# Designing a nanobody against toxin HicA

The target is toxin HicA from Campylobacterales: MASKDKLLKRIQNNPKAVSFADLQKLLEYNGFVLDRVKGSHHTFYKGDITFTIPYRKPVKEIYVKIALKFIQGDNQ

The starting nanobody, numbered sequentially rather than by an antibody scheme, is: QVQLVESGGGLVQPGRSLRLSCAASGYTSSIYYDAWYRQAPGKQRELVASIIIYTSPDYADSVKGRFTISRDNGKNTVYLQMNSLKPEDTAVYYCNVNAEDYWGQGTQVTVSS

In silico complex, binder last:
């Protein structure tokens, strides 16, 4: 199983306990690029989408769920 | 600075409909997530409906089939169509954009005989 597939499965199984580093890796594996950081706010982009995630330990679950939707769409 | 103004609430009888609106301003980036929350007195704010750009809307089980979230990109406005209203839908309704910690005053919905 590829490491990006293991990461995705881990995040899906426990979206309330996701580190910022793991969420960033997941986003980057799926074509998002870190554009800028302002304070705690990390802004990623892919095509026309910009997605800003505040750094937190752990990341708020809502941002994890949004990221999963961008990556998987409706086919979770 | 993001500002959110909810409107469209009111007092209605059970079984009736209301359409809520949320006017959003002050964005410097694209909007990718819209949500409606509600809060009854003495209860925690709960998610009612949400939509992530390019995906199907999600709804709380208690409102599925009755409520519809939609968005007008040209007006930067998100809507909540609420059909077949029930007394348990009574709450202050709040919109949220991009999951940020900005909240308006909300709009009161009261469903009572």

All structures and effects on binding described here are computed predictions, not measurements.

## Step 1: T28->E, I52->L, Y54->R, T55->V

What happens when the binder takes T28->E in CDR1 along with I52->L, Y54->R and T55->V in CDR2?

Result: Predicted binding is stronger, and this design becomes the parent. Where T28 had no lasting contact, E28 forms a salt bridge with target K38. R54 keeps the tyrosine's contact with target I49 and adds a salt bridge to D48. L52 covers target I66, K69 and F70 as isoleucine did, while V55 loosens the contact with K69. The new charge pairs plausibly explain the gain, though neither is tested alone.

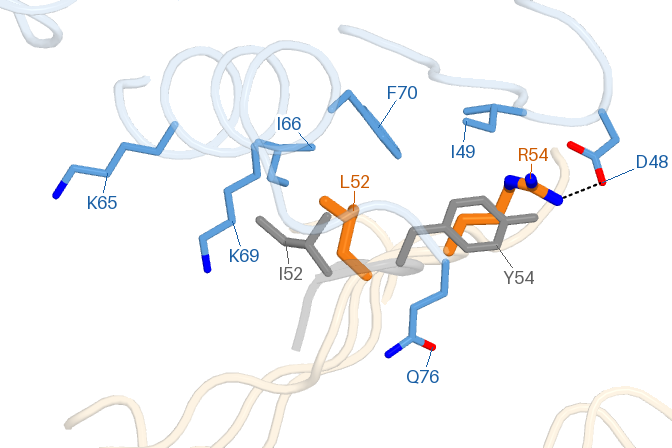
I52->L and Y54->R near target D48, I49, I66, K69 and F70, with old side chains gray, new ones orange and target residues blue. The close-ups each come from a single predicted structure, whose polar contacts are dashed; some don't hold up in repeat predictions, and the text doesn't count them.

## Step 2: V55->Y, A99->V

How do larger side chains fare, with V55->Y in CDR2 and A99->V in CDR3?

Result: The pair is predicted to be very damaging, so the parent stays. No reliable binding arrangement emerges. Parent V55 only grazes the target, whereas A99 nestles against target I62 and Y63 and hydrogen-bonds to Y63 through its backbone. A branched valine may crowd that spot, but Y55 could also be responsible.

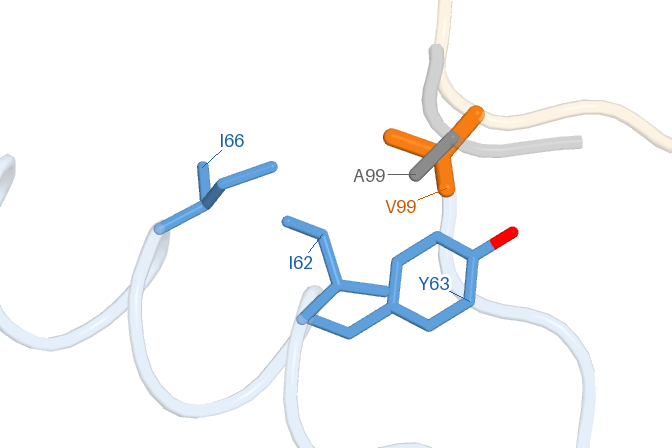
A99->V beside target I62, Y63 and I66.

## Step 3: S29->F

What does an aromatic ring do in CDR1, through S29->F?

Result: Predicted affinity is lower, and the substitution is set aside. Serine only brushed target T52, while phenylalanine lies against K38, H41 and T52. However, binder Y32 loses its contact with target F51 and its hydrogen bond to the T52 backbone. Here the ring seems to gain its place at a neighbor's expense.

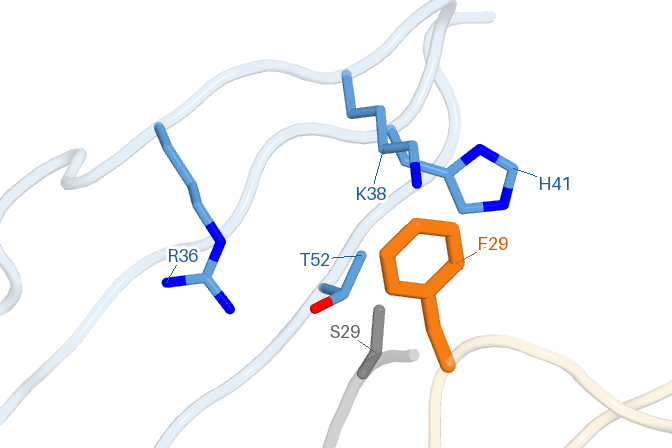
S29->F with target R36, K38, H41 and T52.

## Step 4: E28->Q, Y32->N

What follows when CDR1 receives two amides, E28->Q and Y32->N?

Result: Predicted binding is far weaker, and the parent is kept. The modelled placement becomes uncertain. Neutral glutamine cannot reproduce the salt bridge to target K38. Asparagine is much shorter than Y32, which spans target F51 and T52 on a strand and I66 and F70 on a helix. Either loss could matter.

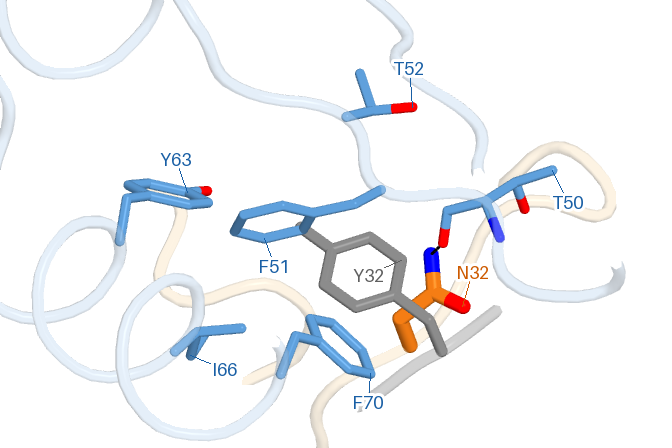
Y32->N among target F51, T52, I66 and F70.

## Step 5: Y32->V

How does a compact hydrophobic residue compare at the same CDR1 site, with Y32->V alone?

Result: This substitution is predicted to be severely damaging and is dropped. With nothing else changed, the binder no longer docks convincingly. Valine probably lacks the reach to bridge the target's strand and helix, and it has no hydroxyl to offer the target T52 backbone.

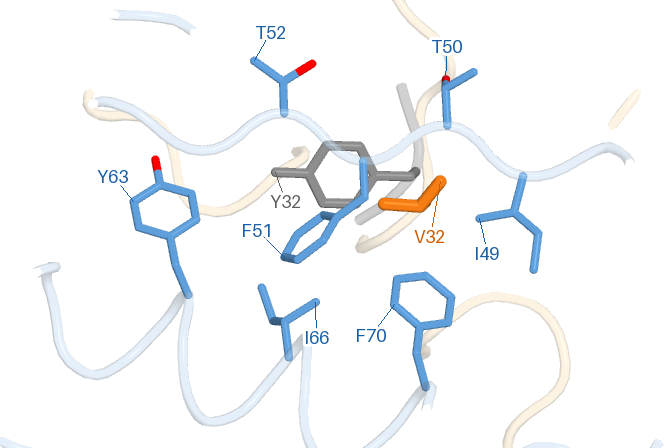
Y32->V facing target F51, T52, I66 and F70.

## Step 6: Y32->F, Y33->E, L52->R, V55->Y

What comes of combining Y32->F and Y33->E in CDR1 with L52->R and V55->Y in CDR2?

Result: Predicted affinity is much lower, leaving the parent in place. The complex cannot be modelled reliably. F32 retains the ring but lacks the hydroxyl. E33 and R52 put charges where the parent touches hydrophobic target I66, and R52 may also repel target K69. With so many changes, the hydroxyl's own value remains unknown.

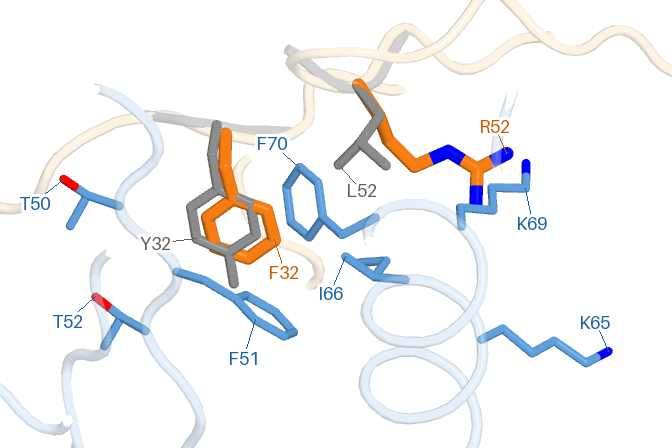
Y32->F and L52->R, laid onto the parent's pose, near target T52, I66, K69 and F70.

## Step 7: S29->R

What is the effect of a long, positive side chain in CDR1, S29->R?

Result: Far weaker binding is predicted, so serine stays. The variant finds no dependable placement. Serine made only glancing contact with target T52, so there is little to lose. More likely, arginine sits poorly near the positively charged R36 and K38 of the target.

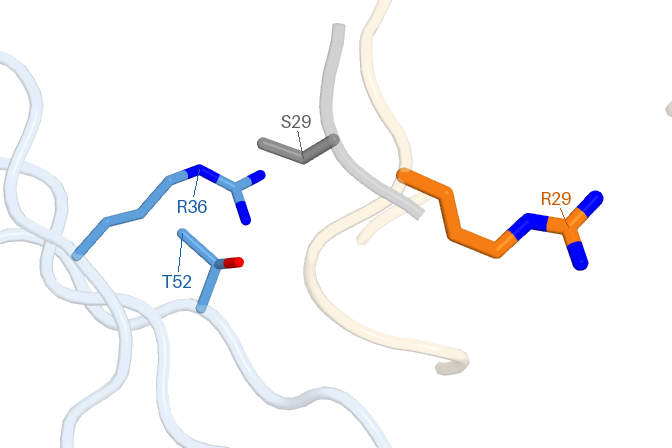
S29->R, laid onto the parent's pose, with target R36 and T52.

## Step 8: Y33->W, L52->Y

How does the design respond to more aromatic bulk, Y33->W in CDR1 and L52->Y in CDR2?

Result: The pair is predicted to be damaging and is not kept. The binder shifts, with W33 meeting target I62 and Y63 instead of I66. Y52 trades target K69 and F70 for F51, Y63 and a hydrogen bond to the T52 backbone. Binder E28 loses its salt bridge to target K38. The larger rings seem to fit only by displacing useful contacts.

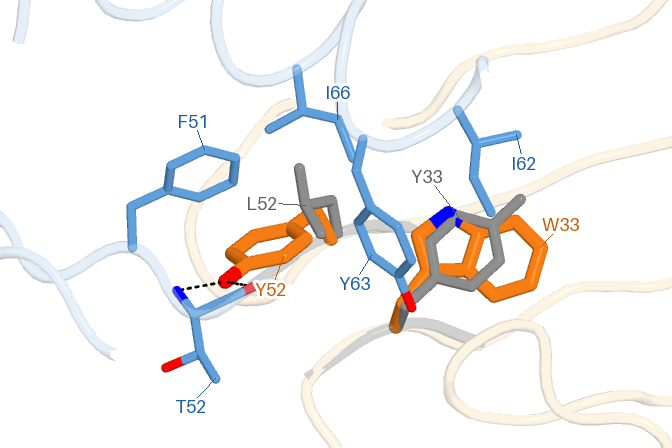
L52->Y and Y33->W near target F51, T52, I62, Y63 and I66, with the old binder laid onto the new pose.

## Step 9: S56->G

What happens when a CDR2 side chain is removed by S56->G?

Result: The substitution is predicted to be advantageous, and it joins the parent. Serine hydrogen-bonded to target D74, while glycine makes no persistent contact. The contacts do not explain the gain, although glycine may let the loop adopt a more comfortable shape.

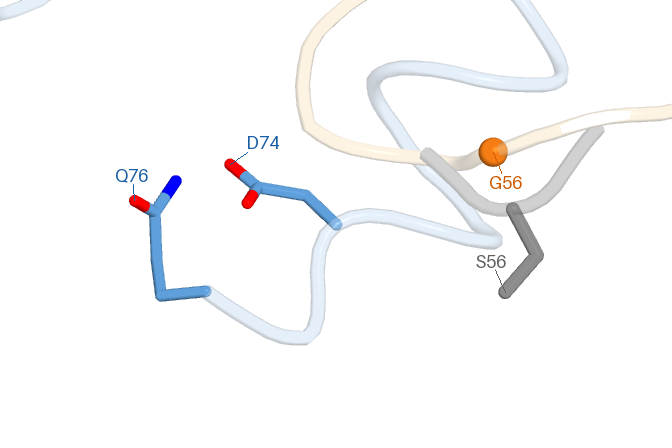
S56->G near target D74 and Q76.

## Step 10: L52->F, R54->S, D58->E, A99->G

What do L52->F, R54->S and D58->E in CDR2 do together with A99->G in CDR3?

Result: Predicted binding is much weaker, and all four are discarded. No trustworthy complex appears. S54 cannot make the salt bridge to target D48, and G99 lacks the methyl group that rested on target I62 and Y63. F52 adds bulk at the helix, while E58 lengthens the acid that paired with target K69. Their separate effects are unresolved.

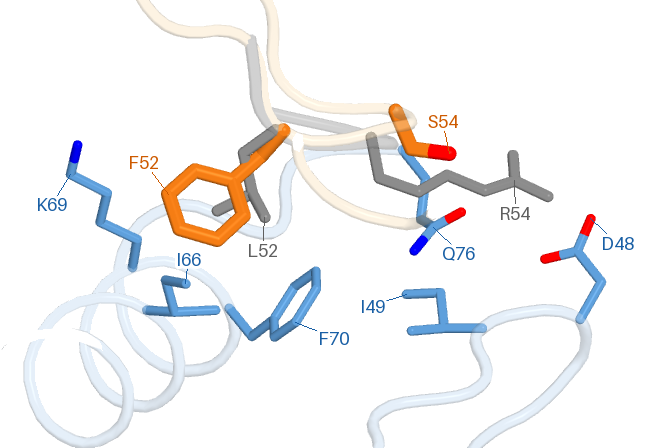
L52->F and R54->S, laid onto the parent's pose, by target D48, I49, I66, K69 and F70.

## Step 11: Y32->S, Y33->V

How does CDR1 fare with smaller residues for its adjacent tyrosines, Y32->S and Y33->V?

Result: Predicted affinity is far lower, so both tyrosines remain. The binder's position becomes doubtful. Both rings contacted target I66, and Y32 also covered F51 and F70. Serine has a hydroxyl, but probably cannot carry it as far as the target T52 backbone.

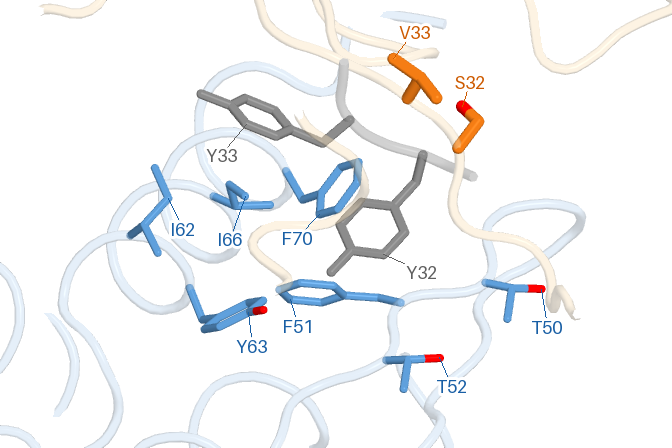
Y32->S and Y33->V, laid onto the parent's pose, with target F51, T52, I66 and F70.

## Step 12: E28->R, S29->D, Y32->A, L52->P

What results from E28->R, S29->D and Y32->A in CDR1, plus L52->P in CDR2?

Result: The set is predicted to be highly damaging, and the parent stands. The modelled docking is unreliable. R28 places a like charge near target K38, A32 and P52 reduce the surface available to target I66 and F70, and proline may distort the backbone. Little can be inferred about D29 in this company.

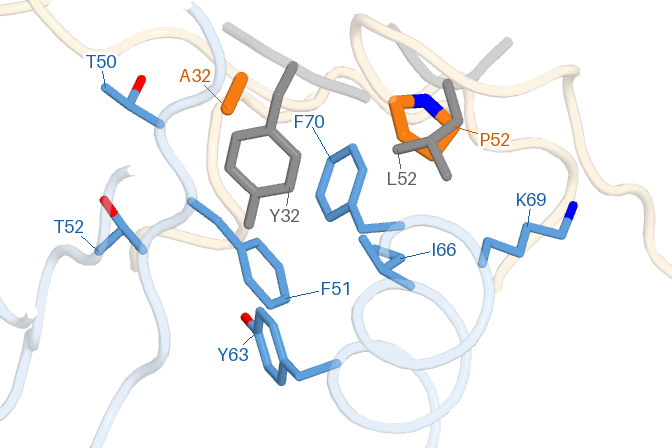
Y32->A and L52->P near target F51, T52, I66, K69 and F70.

## Step 13: Y33->G, I53->G, N98->D, A99->G

What if all three CDRs change, through Y33->G, I53->G, N98->D and A99->G?

Result: Much weaker binding is predicted, and nothing is carried forward. The binder has no clear placement. The glycines remove side chains that touched target I66, F70, I62 and Y63. Added flexibility and the new charge at D98 may also disturb the CDR3 backbone that hydrogen-bonds to target Y63.

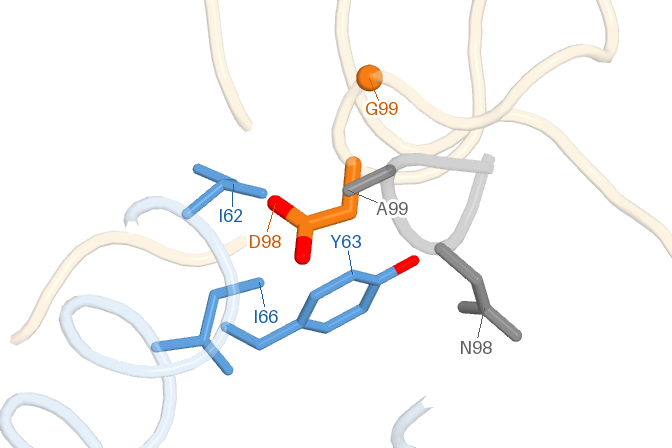
N98->D and A99->G, laid onto the parent's pose, beside target I62, Y63 and I66.

## Step 14: S29->Y, S30->P, D34->E, R54->G

How do S29->Y, S30->P and D34->E in CDR1 combine with R54->G in CDR2?

Result: Predicted affinity drops sharply, and the parent is retained. Y29 reaches target H41 and T52, P30 makes only light contact, and E34, like D34, makes no stable one. G54 gives up target D48 and I49. The binder shifts, and its L52 leaves target K69 and F70. These losses probably outweigh what the new ring adds.

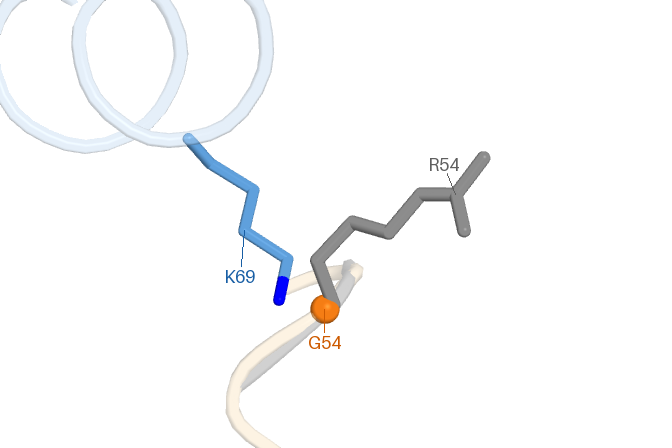
R54->G near target K69, with the old binder laid onto the new pose.

## Step 15: Y32->I, Y33->Q, R54->Y, D58->S

What happens with Y32->I and Y33->Q in CDR1, and R54->Y and D58->S in CDR2?

Result: These substitutions are predicted to be very damaging and are left behind. No credible arrangement is found. The rings that contacted target I66 are gone, as are the charges that paired with target D48 and K69. The starting design docked with Y54, so that reversion alone seems an unlikely explanation.

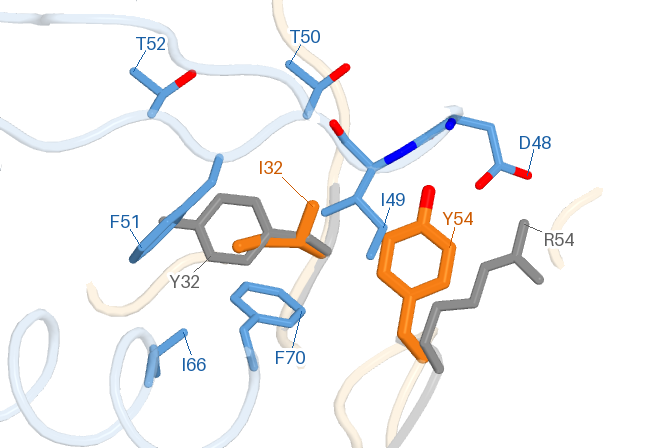
Y32->I and R54->Y, laid onto the parent's pose, with target D48, I49, F51, I66 and F70.

## Step 16: S29->F, D34->M

What does S29->F do on the current parent when paired with D34->M, also in CDR1?

Result: Predicted binding is far stronger, and this design becomes the parent. F29 again replaces serine's light touch with contacts to target K38, H41 and T52, but now binder Y32 keeps its hold. Binder E28, I53 and E100 gain contacts with target K38, I49 and H41, respectively.

M34 has no steady contact with the target, so replacing the aspartate's charge may help by reshaping the loop. This variant also differs from step 3 by carrying G56, so M34 cannot take sole credit.

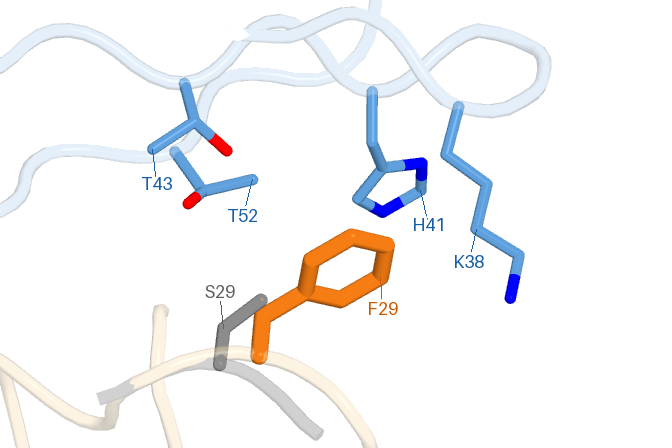
S29->F with target K38, H41, T43 and T52.

## Step 17: F29->T

How does a small polar residue compare at this CDR1 position, with F29->T?

Result: Predicted affinity is much lower, so phenylalanine stays. Threonine only skims target T43 and T52, leaving K38 and H41, and binder E28 fits less closely against target K38. This single substitution suggests that the ring matters greatly in its present surroundings.

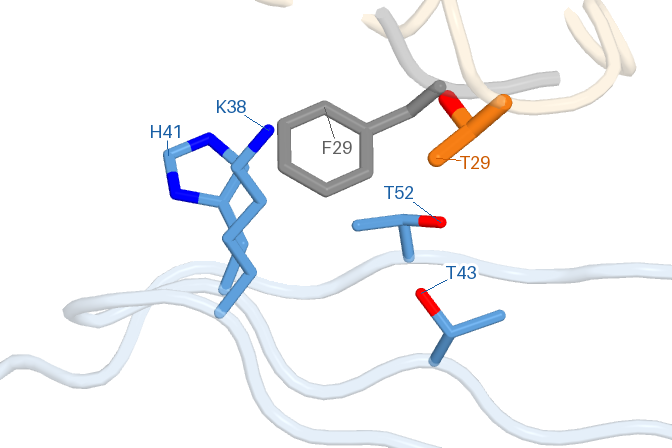
F29->T with target K38, H41, T43 and T52.

## The resulting design

The best design comes from step 16 and carries T28->E, S29->F, D34->M, I52->L, Y54->R, T55->V and S56->G. Its modelled interface is confident, and its predicted binding is far stronger than the starting design's.

Its sequence is: QVQLVESGGGLVQPGRSLRLSCAASGYEFSIYYMAWYRQAPGKQRELVASILIRVGPDYADSVKGRFTISRDNGKNTVYLQMNSLKPEDTAVYYCNVNAEDYWGQGTQVTVSS

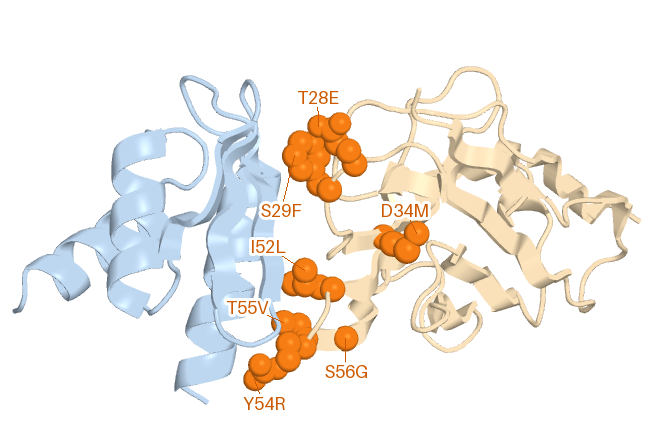
The whole final complex, with the target pale blue, the binder pale orange and side chains that differ from the start as orange spheres.

## What HicA wants from a binder

The predictions favor a hydrophobic center anchored by binder Y32, which spans target F51, I66 and F70 and hydrogen-bonds to the T52 backbone. Binder Y33, L52 and I53 extend this surface, and small A99 fits against target I62 and Y63. These supporting positions were changed only in combinations, so their individual preferences are less certain.

Around that center, the favored design matches charges: binder E28 with target K38, binder R54 with target D48, and binder D58 with target K69. Phenylalanine at binder position 29 covers target K38, H41 and T52, but its predicted benefit appears only in the design that also has M34 and G56. The serine hydrogen bond to target D74 appears dispensable.

The predictions argue against shrinking binder Y32, placing arginine or threonine at position 29, and enlarging positions 33 and 52 together. They favor new contacts that leave the existing anchors in place.